The target is an Hpt domain-containing protein from Flavobacterium.

Target sequence: MEEPNFTYLNSLTAGDKAFEEKILKIIITEFPEEKNLYLNNIILNKLDQAANNVHKIKHKISLLGLEQSYGLASQHELNLINDNSILHEDFTEILNTINRFLKEL

Starting nanobody, numbered sequentially along the chain: EVQLVESGGGLVEAGGSLRLSCVASGLTLSDYVLAWFRQVPGQEREFVSHINRSGGSTYYADSVKGRFTISRDNAKNAMYLQMNELKPDDTAVYYCAALRLRSASDNGDQPNLFWGQGTQVTVSS

Predicted starting complex, target first:
Amino acid sequence: MEEPNFTYLNSLTAGDKAFEEKILKIIITEFPEEKNLYLNNIILNKLDQAANNVHKIKHKISLLGLEQSYGLASQHELNLINDNSILHEDFTEILNTINRFLKEL
Amino acid sequence: EVQLVESGGGLVEAGGSLRLSCVASGLTLSDYVLAWFRQVPGQEREFVSHINRSGGSTYYADSVKGRFTISRDNAKNAMYLQMNELKPDDTAVYYCAALRLRSASDNGDQPNLFWGQGTQVTVSS
């Protein structure tokens, strides 16, 4: 099972812990709102808007080192643009994994 | 005919609890992703909680997390919202929603989204 981690974030910041923590704080602050916007839009069947939400969330997925989840999110975004929401539940499992990880920090 | 019927609303003092039910007829809820929304007059509907078809994954708005619990009972064709530690800010009409996920093979002939009529929850201070 793929787990969130800081490998990519550490590489991106060149080992600068203060910078890493600043980026992480942004993720902690923005992710809950982005998740809620996504859930609102998908349930209301606003699939183009939901795709925009996935687009923003997938970059945080990448920052948390979730390469396989980033691939799934990218496919889900494409599917939503094409009026297809079949990956919604798989995507929400990614959101749940991130939410649990962020709560434990 | 498809109907989603909410019940269990009412007047309660702050700190109290209510349990909302949503019972469906004309559709099988186990095929649907389910959600609760709420609405204060003059505002857009606000997401409250969501539960996947399996019932294993649940999601909550930050404002209700830790106080509300969504569940489903497929045998009774029903969904529930247990609301604890209620606050005046929770006052709203609560709606259940059932969403059928689209696949690439769907024609789009059937409605994907059904709403209930709503039930009033009023929390007094």
């Amino acid at each position: 099972m793929e787990e969130p981690n800081f490998t990519y974030l550490n590489s991106l910041t060149a080992g600068d812990k203060a910078f890493e923590e600043k980026i992480l704080k942004i993720i902690i602050t923005e992710f809950p709102e982005e998740k809620n916007l996504y859930l609102n839009n998908i349930i209301l069947n606003k699939l183009d808007q939901a795709a925009n939400n996935v687009h923003k969330i997938k970059h945080k997925i990448s920052l948390l080192g979730l390469e396989q989840s980033y691939g799934l999110a990218s496919q889900h975004e494409l599917n939503l643009i094409n009026d297809n929401s079949i990956l919604h539940e798989d995507f929400t499992e990614i959101l749940n994994t991130i939410n649990r990880f962020l709560k434990e920090l | 005919e498809v109907q989603l019927v909410e019940s269990g609303g009412g007047l309660v003092e702050a700190g109290g609890s209510l349990r909302l039910s949503c019972v469906a007829s004309g559709l099988t809820l186990s095929d649907y992703v389910l959600a609760w929304f709420r609405q204060v007059p003059g505002q857009e509907r606000e997401f409250v909680s969501h539960i996947n078809r399996s019932g294993g994954s649940t999601y909550y708005a930050d404002s209700v997390k830790g106080r509300f619990t969504i569940s489903r009972d497929n045998a009774k064709n029903a969904m529930y919202l247990q609301m604890n530690e209620l606050k005046p800010d929770d006052t709203a009409v609560y709606y259940c929603a059932a969403l059928r996920l689209r696949s690439a093979s769907d024609n789009g002939d059937q409605p994907n989204l059904f709403w209930g009529q709503g039930t009033q929850v009023t929390v007094s201070s």

Every effect on binding described here, like every structure, was computed rather than measured.

Round 1 introduced His50→Val/Asn52→Tyr/Tyr59→Gln in the nanobody's CDR2, and the variant ranked far lower than the starting design. Originally, His50 lay against target Ile43 and hydrogen-bonded to target His88, while Asn52 touched target Glu89. Tyr59 covered the target's Leu39, Thr92 and Asn96, with hydrogen bonds to its Thr92 and Glu93. The variant could not be placed reliably on the target. Removing the rings at 50 and 59 may have cost packing, but no single mutation could be blamed.

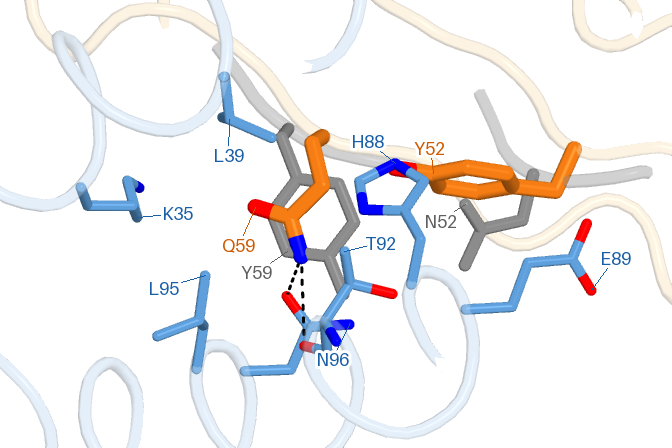
Tyr59→Gln and Asn52→Tyr near target Leu39, Glu89, Thr92 and Asn96, with old side chains in gray, new ones in orange and target residues in blue. These views use one predicted model apiece and draw its polar contacts as dashes; the text follows the consensus of the predictions, so the two can differ.

Round 2 tried Leu101→Asp in CDR3, and the predicted effect was negative. The leucine had rested against target His88 and Glu89, whereas the aspartate variant had no dependable binding geometry. A shorter, charged side chain would plausibly lose that packing and be repelled by the glutamate.

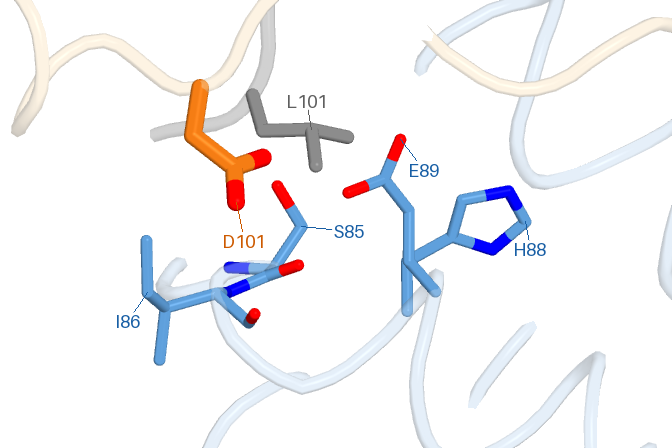
Leu101→Asp, overlaid on the earlier design's pose, with target Ser85, Ile86, His88 and Glu89.

In round 3, His50→Val/Asn52→Lys scored far below the starting design. A lysine might have paired with target Glu89, but the modelled complex was too uncertain to show whether it did. Valine cannot reproduce the histidine's hydrogen bond to target His88, which made the mutation shared with round 1 a suspect, although it was not tested alone.

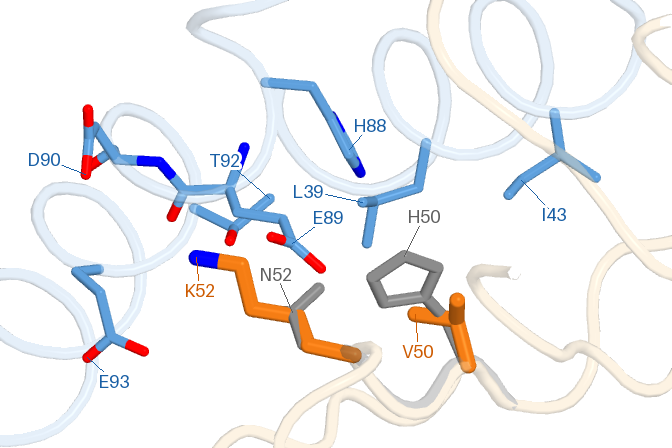
Asn52→Lys and His50→Val, overlaid on the earlier design's pose, with target Ile43, His88, Glu89 and Glu93.

Round 4 made Asn52→Ile, which was expected to help binding. Isoleucine touched target Glu89 as asparagine had, and the binder's framework residue Phe47 gained a contact with target Asn40. Glutamate has a nonpolar stem beneath its charged tip, and a hydrophobic neighbor may fit that stem better than an amide does. This became the best design so far.

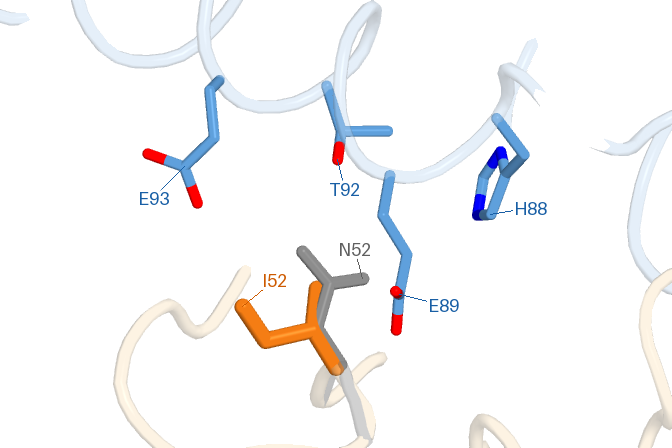
Asn52→Ile beside target His88, Glu89, Thr92 and Glu93.

Round 5 added Tyr59→Phe, and the design ranked higher. The ring stayed against target Leu39, Thr92 and Asn96, giving up the hydroxyl's hydrogen bond to the backbone of that threonine. Elsewhere, binder Leu99 reached target Asn45 and binder Leu101 reached target Ser85, while binder Phe37 lost touch with target Asn40. The ring was apparently the useful part, perhaps because the hydrogen bond did not repay the cost of taking the hydroxyl out of water. Phe59 was carried forward with Ile52.

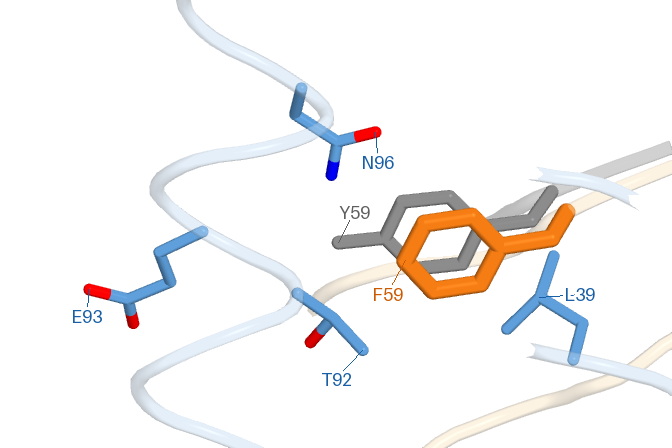
Tyr59→Phe with target Leu39, Thr92, Glu93 and Asn96.

With Leu99→Tyr/Leu101→Asn in round 6, the nanobody was less likely to bind, by the model, than the best design so far. Tyr99 kept the contact with target Ile43 and exchanged packing against target Asn45 for a hydrogen bond to target Ser85. Asn101 still met target Ser85 and His88 but no longer Glu89. Target Ile43 also lost binder Ala35 as a neighbor and gained binder Leu113. Reduced nonpolar packing at 101 was a possible cause, though the two mutations were not separated.

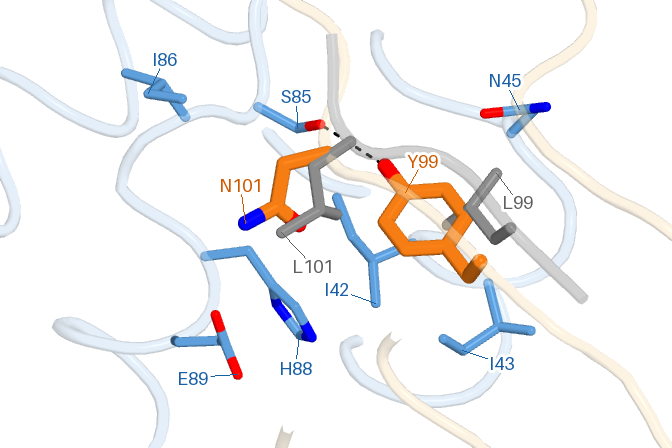
Leu99→Tyr and Leu101→Asn among target Ile43, Asn45, Ser85, His88 and Glu89.

Round 7 tested Leu101→Ile, which scored below the best design so far. Isoleucine retained target Ser85 and His88 but touched Ile86 in place of Glu89, and the hydrogen bond from binder Asn112 to target Asn45 disappeared. Since these isomers differ only in where they branch, the position seemed to depend on shape as well as hydrophobicity.

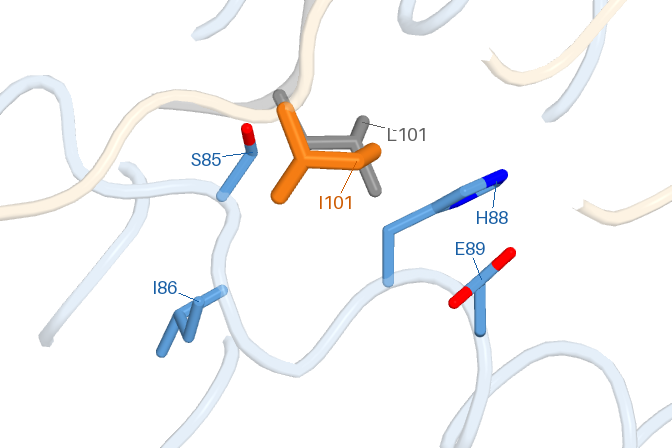
Leu101→Ile with target Ser85, Ile86, His88 and Glu89.

Round 8 combined Val33→Ser/Leu99→Ile/Ala104→Gly, with a strongly negative predicted effect. Val33 in CDR1 had contacted target Glu89, Leu99 had lain against target Ile43 and Asn45, and Ala104 had only grazed target Asn84. No trustworthy complex emerged for the variant. Lost packing, altered branching and a looser CDR3 were all possible contributors.

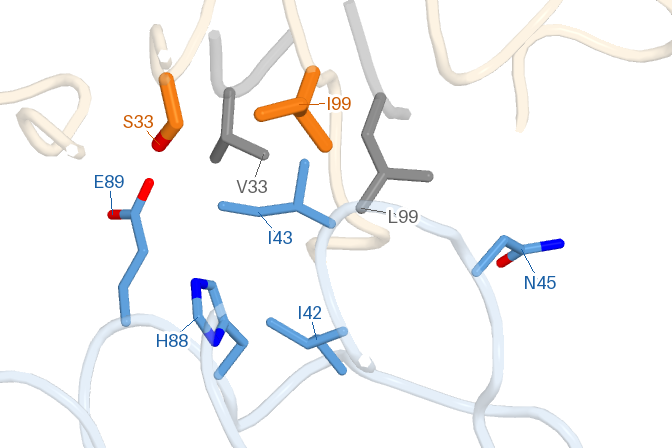
Leu99→Ile and Val33→Ser with target Ile43, Asn45, His88 and Glu89.

Leu101→Phe, in round 9, was expected to hurt binding greatly. Leucine had fitted against target Ser85, His88 and Glu89, but with phenylalanine the nanobody's placement became uncertain. A broad, rigid ring may be too bulky for that spot, despite being hydrophobic.

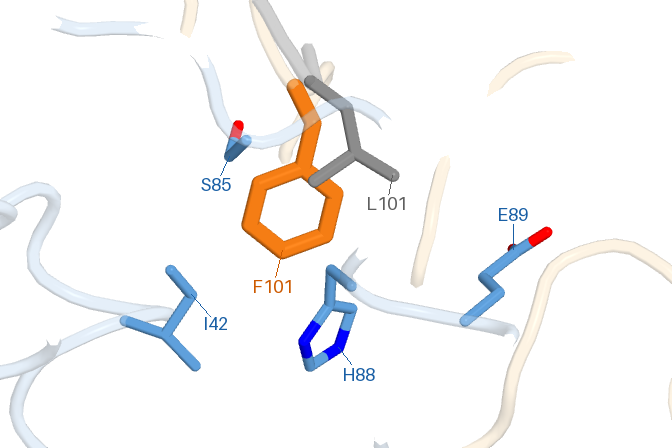
Leu101→Phe near target Ile42, Ser85, His88 and Glu89.

Round 10 brought Leu29→Phe/Leu99→Tyr/Gly108→Pro, and the variant scored above the best design so far. Tyr99 preserved the packing against target Ile43 and Asn45 and added hydrogen bonds to target Asn45 and Ser85, while binder Leu101 lost its contact with that serine. Position 29 in CDR1 had no consistent contact with the target before or after. Pro108 brushed target Asp83, where glycine had made no lasting contact. Proline could stiffen CDR3 and phenylalanine could improve the nanobody's internal packing, so the new hydrogen bonds could not simply be given the credit. All three mutations were carried forward.

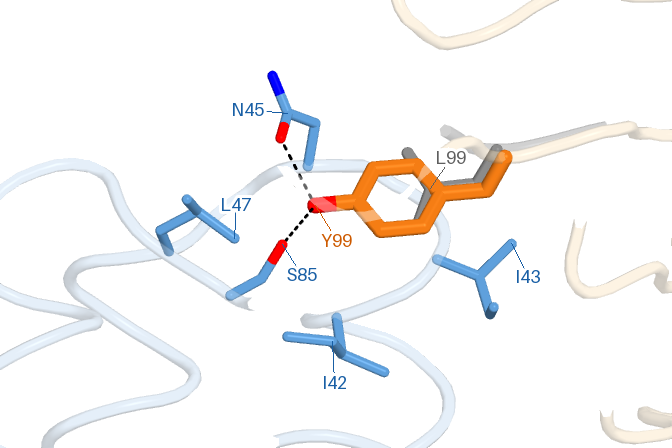
Leu99→Tyr with target Ile42, Ile43, Asn45, Leu47 and Ser85.

In round 11, Ser103→Gly left the ranking essentially unchanged. This CDR3 serine had only skimmed target Asn84 and Ile86, and glycine kept a faint contact with the former. The side chain seemed to contribute little, and the round 10 design remained the best so far.

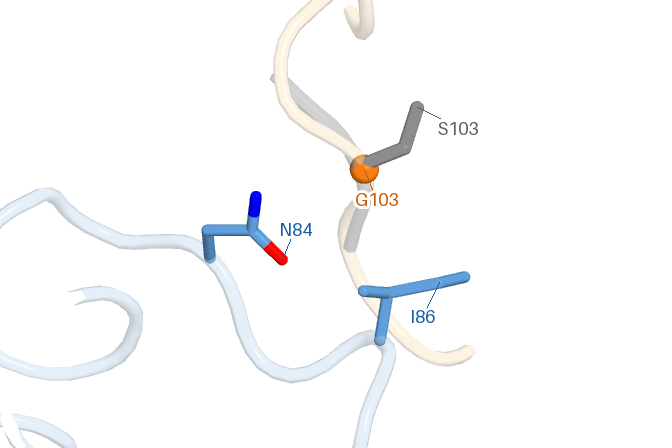
Ser103→Gly beside target Asn84 and Ile86.

Round 12 tried Leu101→Tyr, which ranked far lower. Leucine had been in contact with target His88 and Glu89, and the tyrosine variant yielded no reliable arrangement of the two proteins. As with phenylalanine, crowding by the ring was a reasonable inference.

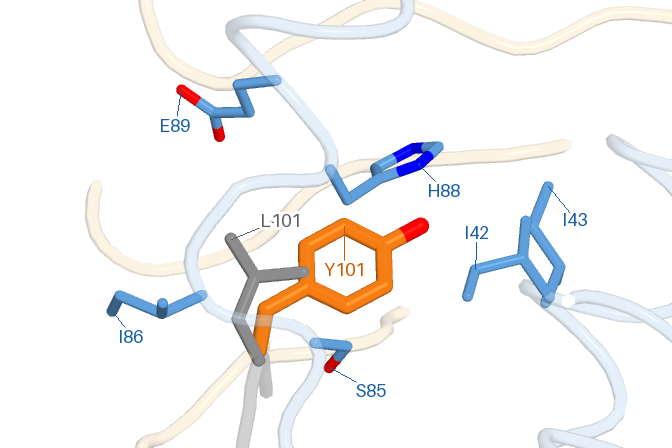
Leu101→Tyr among target Ile43, Ser85, Ile86, His88 and Glu89.

Round 13 made Leu101→Glu, leaving the nanobody much less likely to bind, by the model. The new side chain touched target Ser85 and His88, but put a negative charge near target Glu89, where leucine had supplied neutral packing. Binder Tyr99 also lost both its packing and its hydrogen bond with target Asn45. Repulsion between carboxylates was a likely cause, consistent with the aspartate in round 2.

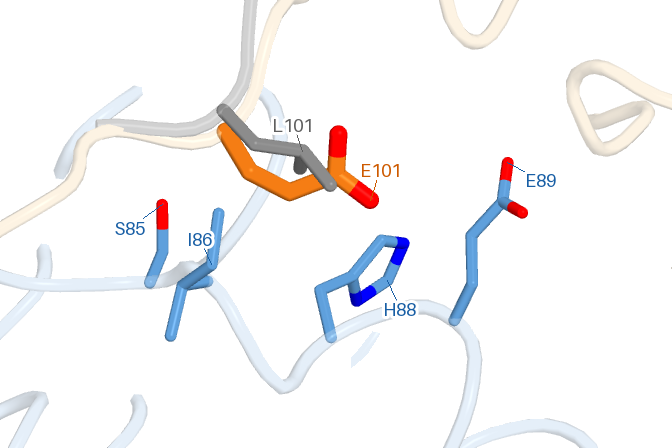
Leu101→Glu with target Ser85, Ile86, His88 and Glu89.

For Val33→Leu in round 14, the predicted effect was negative. The longer side chain met target His88 instead of Glu89, and binder Leu101 regained contact with target Ser85. As in rounds 6 and 7, a lower rank accompanied lost packing against target Glu89, suggesting that the compact valine was better placed to cover it.

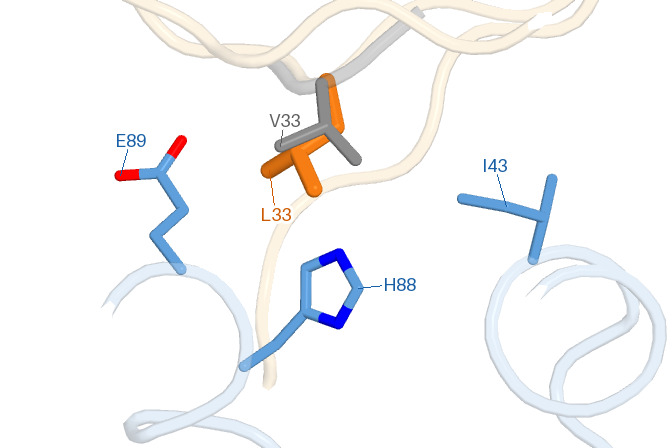
Val33→Leu near target Ile43, His88 and Glu89.

Round 15 paired Tyr99→Leu/Ser103→Gly, and the design ranked higher than the best so far. The restored leucine lay against target Ile43, without the tyrosine's packing against target Asn45 or its hydrogen bonds to target Asn45 and Ser85. Gly103 stayed in marginal contact with target Asn84 and Ile86, and binder Arg102 stopped packing against target Asp83. Because Ser103→Gly alone had been neutral, the comparison pointed to Leu99, at least alongside Gly103. The contacts, which only diminished, did not explain the gain. Both mutations were kept.

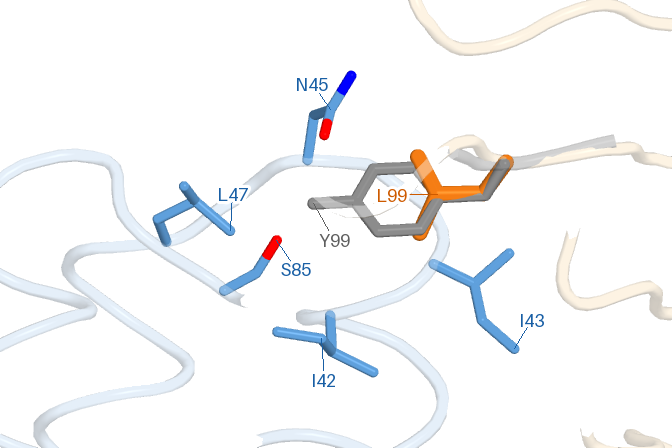
Tyr99→Leu with target Ile42, Ile43, Asn45, Leu47 and Ser85.

Round 16 applied Leu101→Phe to this new background, and it scored far below the best design so far. Leucine's fit against target Ser85, His88 and Glu89 again gave way to an unresolved binding mode. The intervening changes in CDR3 had apparently made no room for a ring.

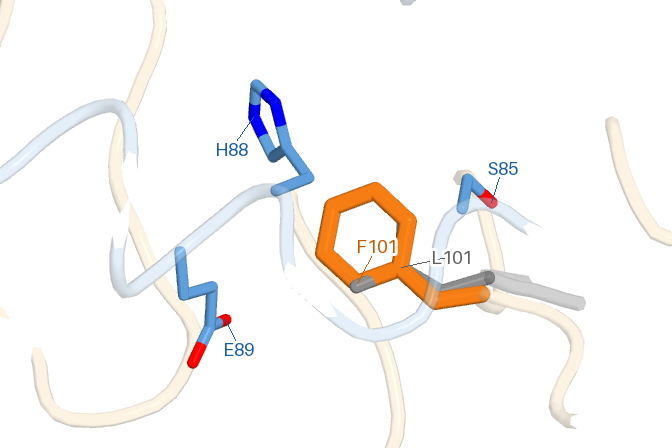
Leu101→Phe beside target Ser85, His88 and Glu89.

In round 17, Arg102→Ser in CDR3 was expected to hurt. Serine preserved the hydrogen bonds from the binder's backbone to target Ser85 and Ile86, and its hydroxyl added others to target Ser85 and the backbone of target Asp83. Target Asn45 gained packing from binder Leu99 but lost its hydrogen bond to binder Asn112, and binder Lys65 was no longer near the like charge of target Lys103. Arginine had formed a salt bridge with target Asp83 in the starting design, so its charge may still have been useful at longer range. The mixed contact changes did not settle the cause.

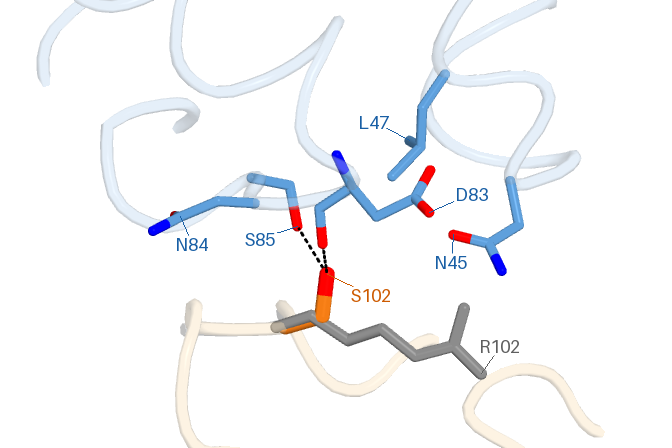
Arg102→Ser with target Asn45, Asp83, Asn84 and Ser85.

Round 18 tested Leu101→Tyr, now with leucine at 99, and the variant ranked far lower. Leu101 had contacted target Ser85, His88 and Glu89, while the tyrosine variant could not be positioned with any certainty. This suggested that the result of round 12 did not depend on having another tyrosine nearby.

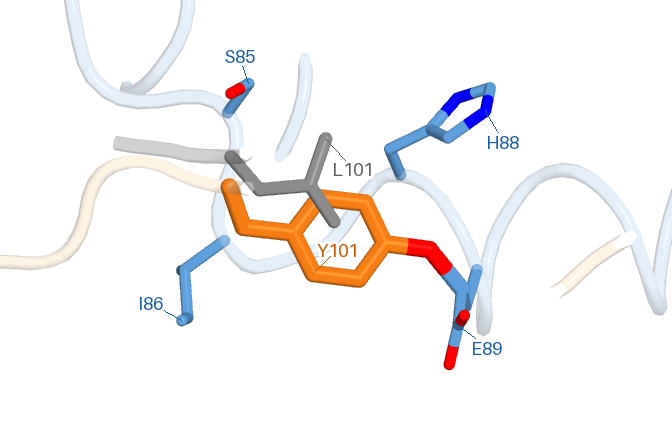
Leu101→Tyr with target Ser85, Ile86, His88 and Glu89.

The best design overall came from round 15. It carried Leu29→Phe/Asn52→Ile/Tyr59→Phe/Ser103→Gly/Gly108→Pro, ranked far higher than the starting nanobody and had a confidently predicted interface.

Final sequence: EVQLVESGGGLVEAGGSLRLSCVASGLTFSDYVLAWFRQVPGQEREFVSHIIRSGGSTFYADSVKGRFTISRDNAKNAMYLQMNELKPDDTAVYYCAALRLRGASDNPDQPNLFWGQGTQVTVSS

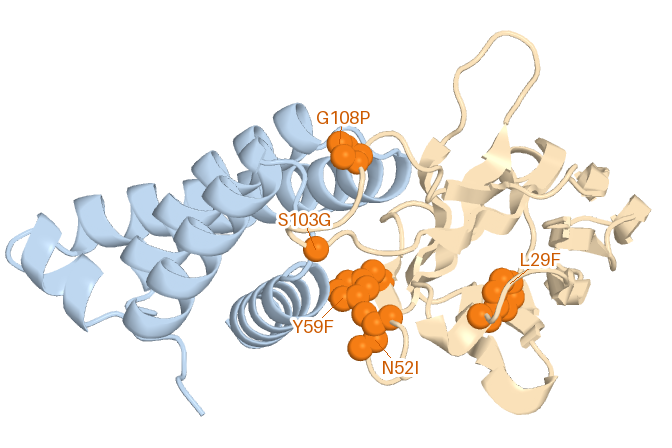
The whole final complex, with the target in pale blue, the binder in pale orange and the side chains that differ from the start as orange spheres.

Taken together, the predictions favored a binder that covers the target's helical surface with closely fitting nonpolar side chains. The target's Leu39, Ile43 and Leu44 formed a hydrophobic patch, met by binder Ala35, Phe37, Phe47, Leu99, Leu113 and Trp115. Of these, only 99 was varied, and leucine was ultimately preferred to tyrosine. Phenylalanine was preferred to tyrosine at binder position 59, over target Leu39, Thr92 and Asn96. Around target His88 and Glu89, the favored binder residues were a compact valine at 33, a hydrophobic isoleucine at 52 and, most clearly, leucine at 101.

The favored design also retained polar contacts, from binder His50 to target His88, binder Arg53 to target Glu89, binder Ser57 to target Glu93 and binder Asn112 to target Asn45, although their individual worth was not isolated. At binder position 102, whose backbone paired with the target loop at Ser85 and Ile86, arginine ranked above serine, while position 103 tolerated glycine.

The predictions argued against acidic, aromatic or beta-branched replacements for binder Leu101, against leucine at 33 and, more tentatively, against valine at 50. Extra hydrogen bonds were no guarantee of a higher rank, and variants that gave up packing against target Glu89 were consistently disfavored.